Q: How does a small protein grip a site where acidic side chains and exposed backbone lie beside a hydrophobic patch? That is the problem posed by this anti-sigma factor antagonist from Bacillota.

The target sequence: MPVTMQTAGRTMTAKLSGELDHHHTQKLREEIDRSVLKERPGRLVLDFGGVEFMDSSGIGLVLGRYRLMQELEGRLTLQAMPPHIRRVMRVAGIANLEIDEEESRI

The starting minibinder, 84 residues long: MSEVERKAEELRELLEELYELGLIAYKIDAIVKIYDSEGNLTAVIFKGEGGKDDFVNVSANPEKLLEKLDEAIEKAKEILRRRR

This is the structural model for those sequences.
Amino acid sequence: MPVTMQTAGRTMTAKLSGELDHHHTQKLREEIDRSVLKERPGRLVLDFGGVEFMDSSGIGLVLGRYRLMQELEGRLTLQAMPPHIRRVMRVAGIANLEIDEEESRI
Amino acid sequence: MSEVERKAEELRELLEELYELGLIAYKIDAIVKIYDSEGNLTAVIFKGEGGKDDFVNVSANPEKLLEKLDEAIEKAKEILRRRR
């Protein structure tokens, strides 16, 4: 699935949609990383509002972007996670990492 | 038991058999099932021994969960067939 990238100031937002699985996440990772390395934002936001399915590849997407932003001395924010995805992130140990979480704006 | 839960148990049994035969290196410790506030199953996580290499499946759509579990089941059966 294509990713929508938006930049506002030093914040870059990647809008995720559809399935975050091993069929789709490699291209998605490459697109996000290319944009992040080009723009070097202070904050990357991964928006989950359109995500319909996630497997371990989706968790890996988050962890990989966390490490990337750590290397760039920036911050990662996970935004608009549906409750079922947020719970899986907690179970998978994402809560052990310094990752910001935000709801969608009204 | 829902169809998703039945498929998850079938996959657990196949993965256990593969491990006992030495065809995979990972032993499944547990299945974690996560339900929403209405009681709908939304995630099935096969926890690997030592908390590593989890198989995660999360969706609010039960048909999508069934699809992904069926894919894994067929892959496991293929591995069993190929051993001889």
């Amino acid at each position: 699935m294509p990713v929508t990238m938006q930049t506002a100031g030093r914040t870059m937002t990647a809008k995720l949609s559809g399935e975050l699985d091993h069929h789709h996440t490699q291209k998605l990772r490459e697109e996000i990383d290319r944009s992040v390395l080009k723009e070097r934002p202070g904050r990357l936001v991964l928006d989950f509002g359109g995500v319909e399915f996630m497997d371990s590849s989706g968790i890996g997407l988050v962890l990989g972007r966390y490490r990337l932003m750590q290397e760039l001395e920036g911050r990662l924010t996970l935004q608009a996670m549906p409750p079922h995805i947020r719970r899986v992130m907690r179970v998978a140990g994402i809560a052990n990492l310094e990752i910001d979480e935000e709801e969608s704006r009204i | 038991m829902s169809e998703v839960e039945r498929k998850a148990e079938e996959l657990r049994e196949l993965l256990e058999e593969l491990y006992e035969l030495g065809l995979i290196a990972y032993k499944i410790d547990a299945i974690v099932k996560i339900y929403d506030s209405e009681g709908n199953l939304t995630a099935v996580i096969f926890k690997g021994e030592g908390g590593k290499d989890d198989f995660v499946n999360v969706s609010a759509n039960p048909e999508k969960l069934l699809e992904k579990l069926d894919e894994a089941i067929e892959k496991a059966k293929e591995i069993l067939r190929r051993r001889r």

A: It has to offset the cost of displacing water from polar groups while fitting the shape of the nonpolar ones. Every structure and every effect on binding described here is computed, not measured. Each round is compared with the parent, the best design up to that point.

Q: What does Asn57Val do to the binder?

A: Asn57, on its third strand, rests against the target's Phe53. With valine, predicted affinity falls. No reliable bound arrangement emerges, so contacts cannot explain the loss.

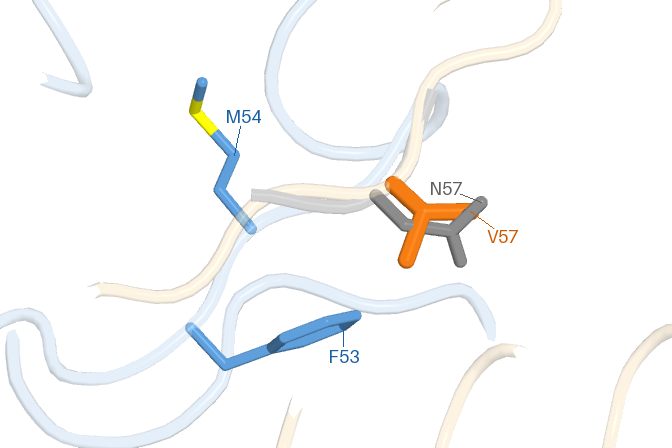
Asn57Val near target Phe53 and Met54, with the old side chain gray, the new one orange and target residues blue. In every panel, a dashed line is a polar contact in that particular model; the text counts only contacts that most of the models share.

Q: And Ser59Gln?

A: Ser59, on the same strand, hydrogen-bonds to the backbone of target Glu52 and touches Phe53. The variant is predicted to bind worse, and its placement is uncertain. Glutamine may be too long to make that bond.

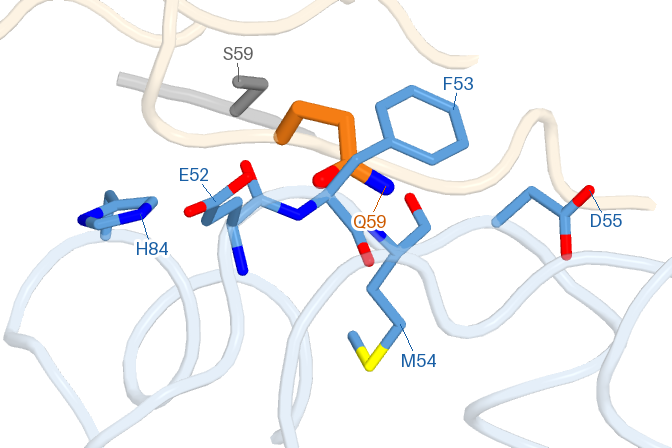
Ser59Gln overlaid on the parent's pose, near target Glu52 and Phe53.

Q: What about Lys64Asn?

A: Lys64, on the binder's second helix, forms a salt bridge with target Glu19 and lies against Phe53. This substitution is expected to reduce affinity. The complex is poorly defined, but a short, neutral asparagine presumably forfeits the charge pairing.

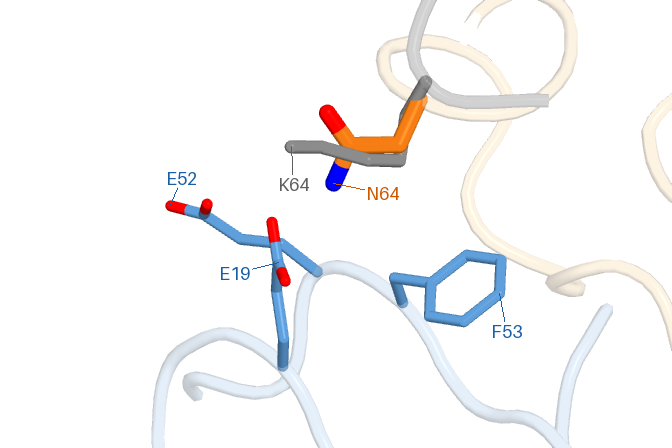
Lys64Asn overlaid on the parent's pose, near target Glu19 and Phe53.

Q: How does Lys68Trp fare?

A: Lys68, one helical turn along, pairs with the target's Glu19 and Asp21 and also touches Phe53. Tryptophan is predicted to weaken binding. Its contacts are unclear, though losing two salt bridges is a likely cause.

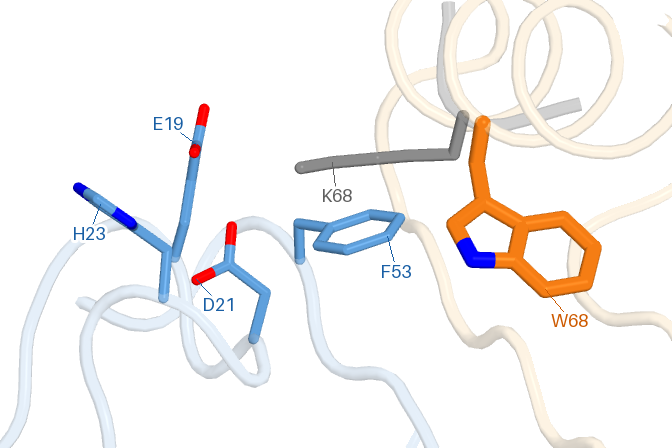
Lys68Trp with target Glu19, Asp21, His23 and Phe53.

Q: What happens with Ser59Met?

A: This removes the hydroxyl that bonds to the target's Glu52 backbone, and predicted affinity falls. The binder has no dependable placement, perhaps because methionine adds length and cannot donate that bond.

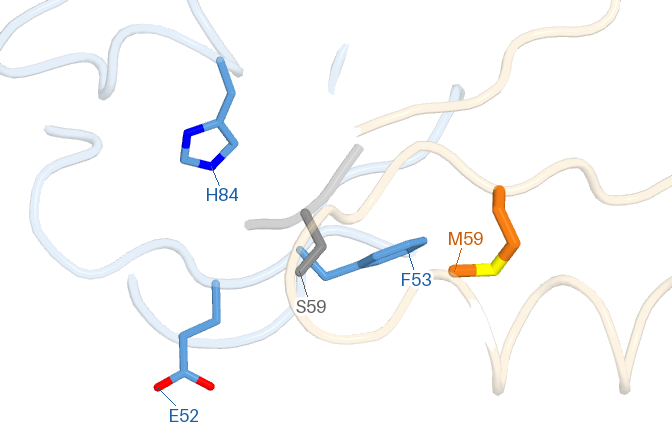
Ser59Met overlaid on the parent's pose, near target Glu52, Phe53 and His84.

Q: And Asn57Phe?

A: Replacing the asparagine beside target Phe53 is expected to enhance affinity greatly, and this variant becomes the parent. Phe57 touches the same partner. An aromatic ring probably covers that target ring better than either asparagine or the short, branched valine can.

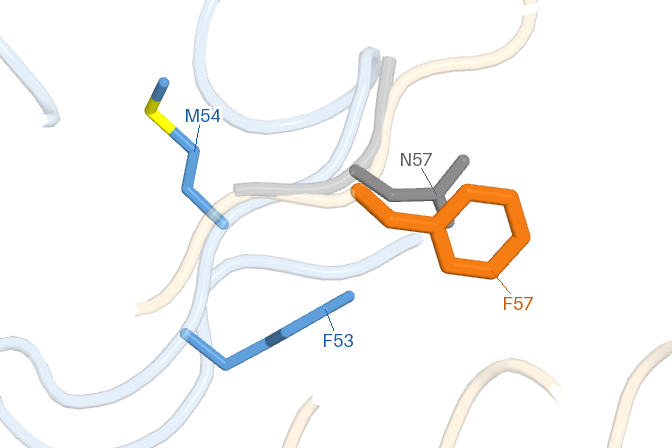
Asn57Phe with target Phe53 and Met54.

Q: What does Ser59Trp do in this parent?

A: Ser59 still contacts the target's Glu52 backbone and Phe53. With tryptophan, the design is predicted to bind far worse. No clear complex results, and the bulky ring may not fit so near the target's backbone.

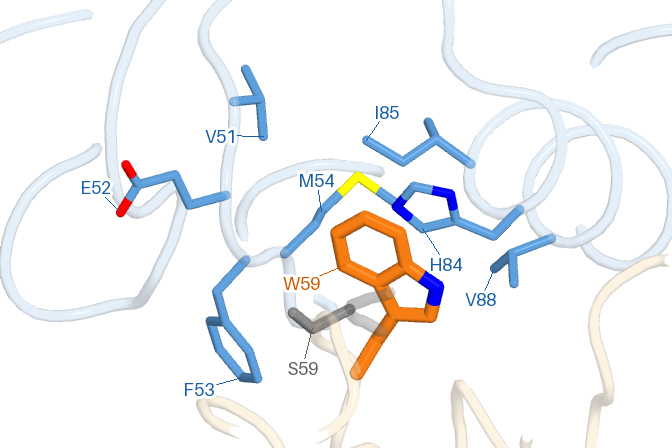
Ser59Trp overlaid on the parent's pose, near target Glu52, Phe53 and His84.

Q: How about Ala60Tyr?

A: Ala60 sits in a binder loop against target His84. Predicted affinity falls. Tyr60 keeps that contact and adds a backbone hydrogen bond to His84, while binder Lys75 gains a hydrogen bond to target His22. These gains leave the decline unexplained.

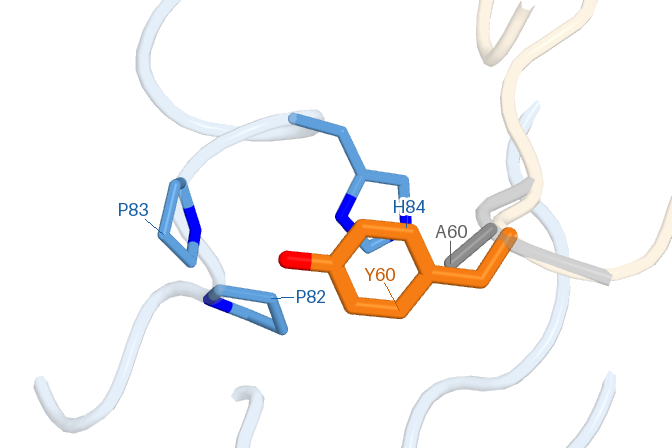
Ala60Tyr with target Pro82, Pro83 and His84.

Q: What follows from Val58Asp?

A: Val58, on the third strand, makes a backbone-to-backbone hydrogen bond with target Met54 and nestles among Met54, His84, Ile85 and Val88. Aspartate is predicted to weaken binding sharply. The bound geometry is uncertain, but burying a charge in this largely nonpolar pocket is probably costly.

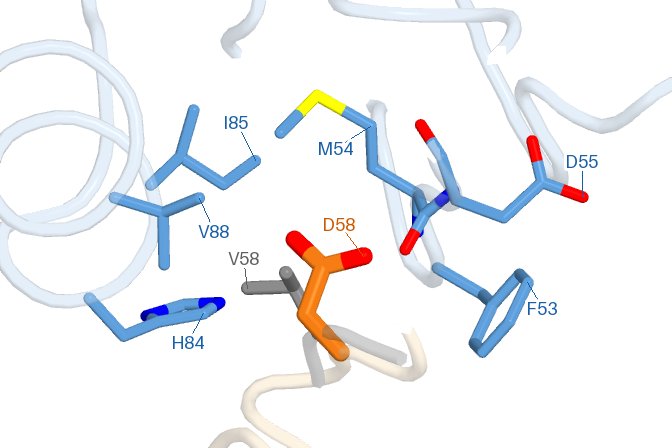
Val58Asp overlaid on the parent's pose, near target Met54, Ile85 and Val88.

Q: And Lys68Glu?

A: This reverses the charge that pairs with target Glu19 and Asp21. Predicted affinity falls steeply, and the binder finds no convincing position. Repulsion between the acidic side chains is the likely reason.

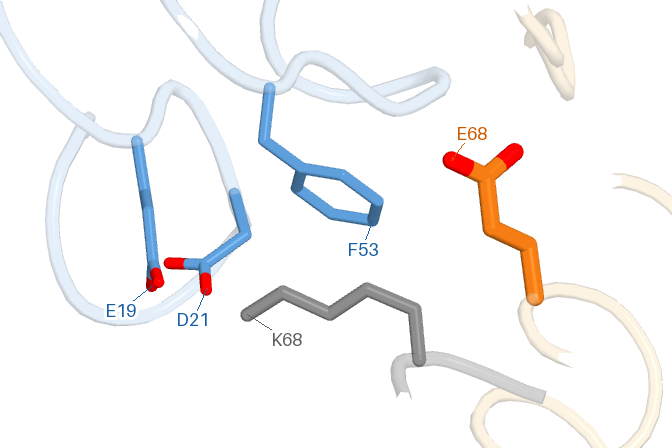
Lys68Glu with target Glu19, Asp21 and Phe53.

Q: What about Phe57Asp?

A: The binder gives up the ring lying against target Phe53, which is expected to reduce affinity greatly. New contacts cannot be assigned reliably. Aspartate offers little nonpolar surface, consistent with this position favoring a broad hydrophobic face.

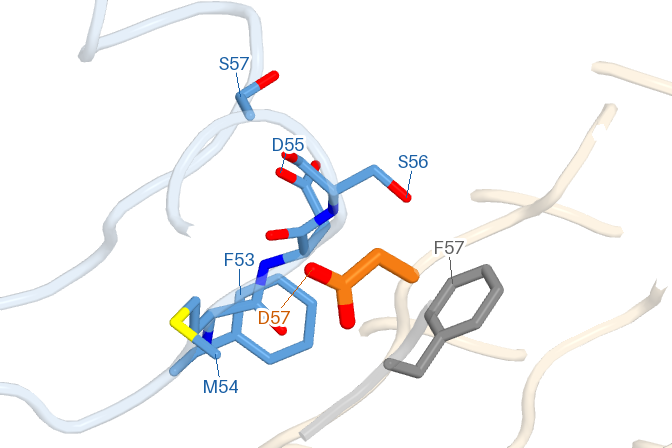
Phe57Asp overlaid on the parent's pose, near target Phe53 and Asp55.

Q: How does Lys68Tyr compare?

A: The parent's lysine reaches target Glu19, Asp21 and Phe53. The tyrosine variant is predicted to bind much worse, with no well-defined complex. A neutral hydroxyl seems a poor replacement for a positive charge.

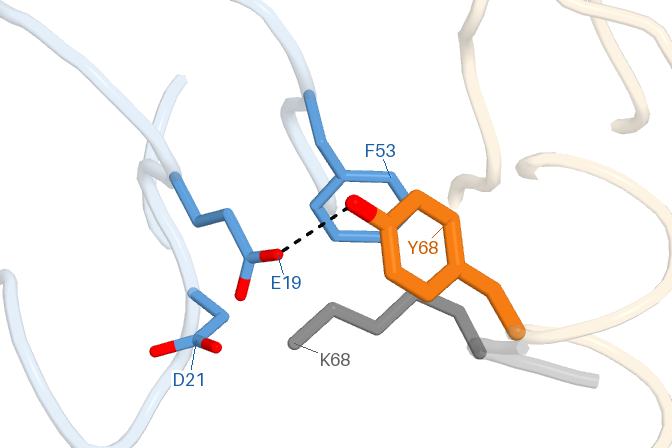
Lys68Tyr with target Glu19, Asp21 and Phe53.

Q: What happens with Asp53Ile?

A: The binder's Asp53, on the third strand, has no consistent contact with the target. Predicted affinity rises, so Ile53 joins Phe57 in the parent. It touches target Ala92, although binder Val56 loses a backbone hydrogen bond to target Ser56. Added nonpolar contact may account for the gain, as may removal of the charge.

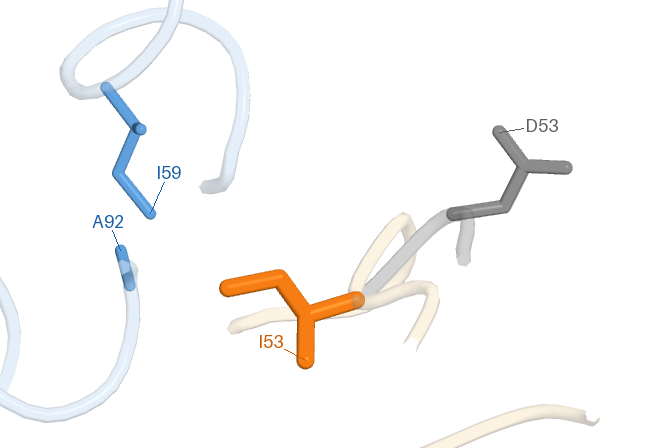
Asp53Ile near target Ile59 and Ala92, with the old binder overlaid on the new pose.

Q: And Lys68Phe?

A: Lys68 still bridges target Glu19 and Asp21 beside Phe53. Phenylalanine is predicted to weaken binding severely, leaving the placement unresolved. Even with a target ring nearby, charge appears to matter more here than aromatic surface.

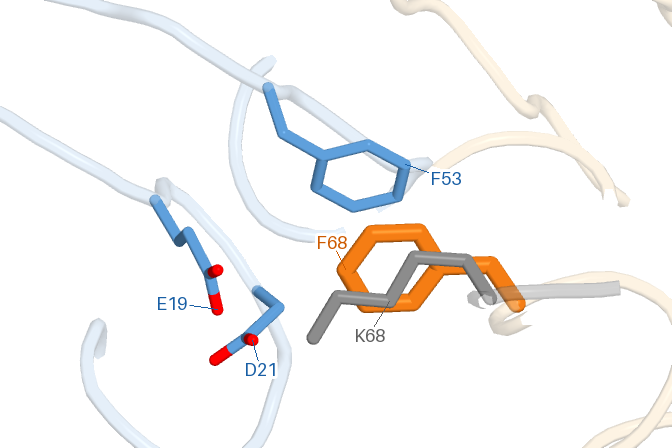
Lys68Phe with target Glu19, Asp21 and Phe53.

Q: What does Val58Trp do?

A: Valine contacts the target's Met54, His84, Ile85 and Val88. With tryptophan, predicted affinity falls a long way. Trp58 keeps the Met54 backbone bond and touches target Val51, Phe53, Met54, Pro82 and Ile85. Binder Val32 also reaches target Val91, and binder Val56 regains backbone bonding to target Ser56. The contacts alone do not explain the loss, though accommodating so large a ring may strain the fit.

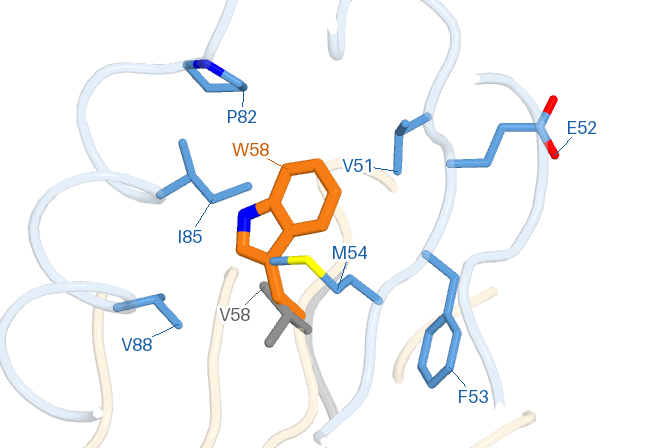
Val58Trp with target Val51, Phe53, Met54, Pro82 and Ile85.

Q: And Val58Ala?

A: Trimming the same valine, beside target Met54, His84, Ile85 and Val88, is predicted to strengthen binding, and the substitution is carried forward. Ala58 retains only Met54, backbone bond included. Binder Ile53 now also reaches target Ile59 and Val91, and binder Val56 meets target Val88, while binder Asp54 loses its backbone hydrogen bond to target Ser56. A small, uncharged side chain may let the strand settle closer to the hydrophobic patch.

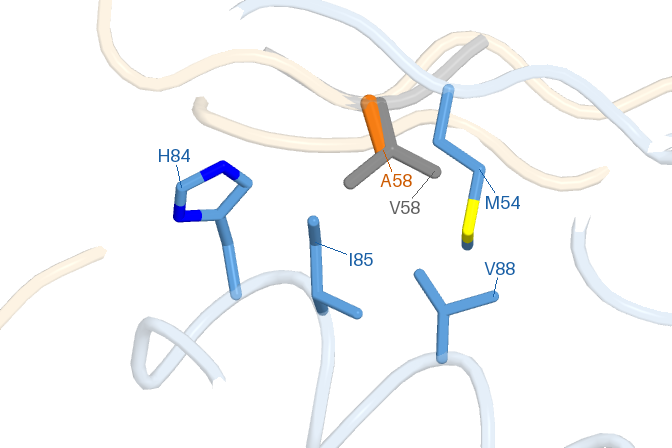
Val58Ala with target Met54, His84, Ile85 and Val88.

Q: How about Ser59Phe?

A: Serine still bonds to the target's Glu52 backbone and touches Phe53. Phenylalanine is expected to reduce affinity sharply, and no trustworthy arrangement emerges. As with the other replacements here, extra bulk, loss of the bond or both could be responsible.

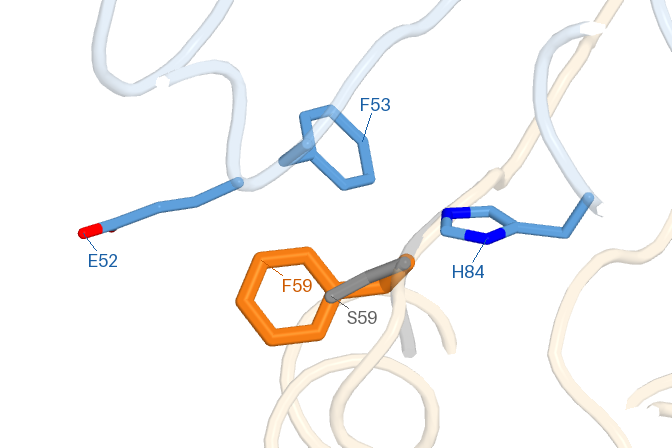
Ser59Phe with target Glu52, Phe53 and His84.

Q: Which design comes out best overall?

A: The one carrying Asn57Phe, Asp53Ile and Val58Ala. It is predicted to bind far better than the start, with a confidently modelled interface.

Its sequence: MSEVERKAEELRELLEELYELGLIAYKIDAIVKIYDSEGNLTAVIFKGEGGKIDFVFASANPEKLLEKLDEAIEKAKEILRRRR

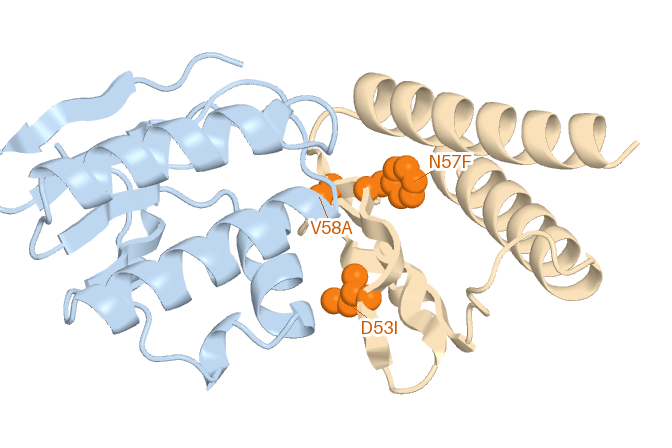
The whole final complex, with the target pale blue, the binder pale orange and side chains that differ from the start as orange spheres.

Q: So what does this target want from a binder?

A: The predictions favor a strand that hydrogen-bonds to the target's backbone at Glu52 and Met54, with each side chain sized to its surroundings. On the binder, that means an aromatic ring at 57 against target Phe53, a small nonpolar residue at 58 and serine at 59. A hydrophobic residue at binder position 53 meets target Ile59, Val91 and Ala92. The binder's Ile34, Ile45 and Val56 also cover target Val88, although no round tests them.

On the binder's second helix, the predictions favor lysine at 64 for target Glu19, and at 68 for both Glu19 and Asp21. They disfavor trading those charges away, putting aspartate at binder position 57 or 58, and adding bulk at 58, 59 or 60, even where a larger side chain makes new contacts.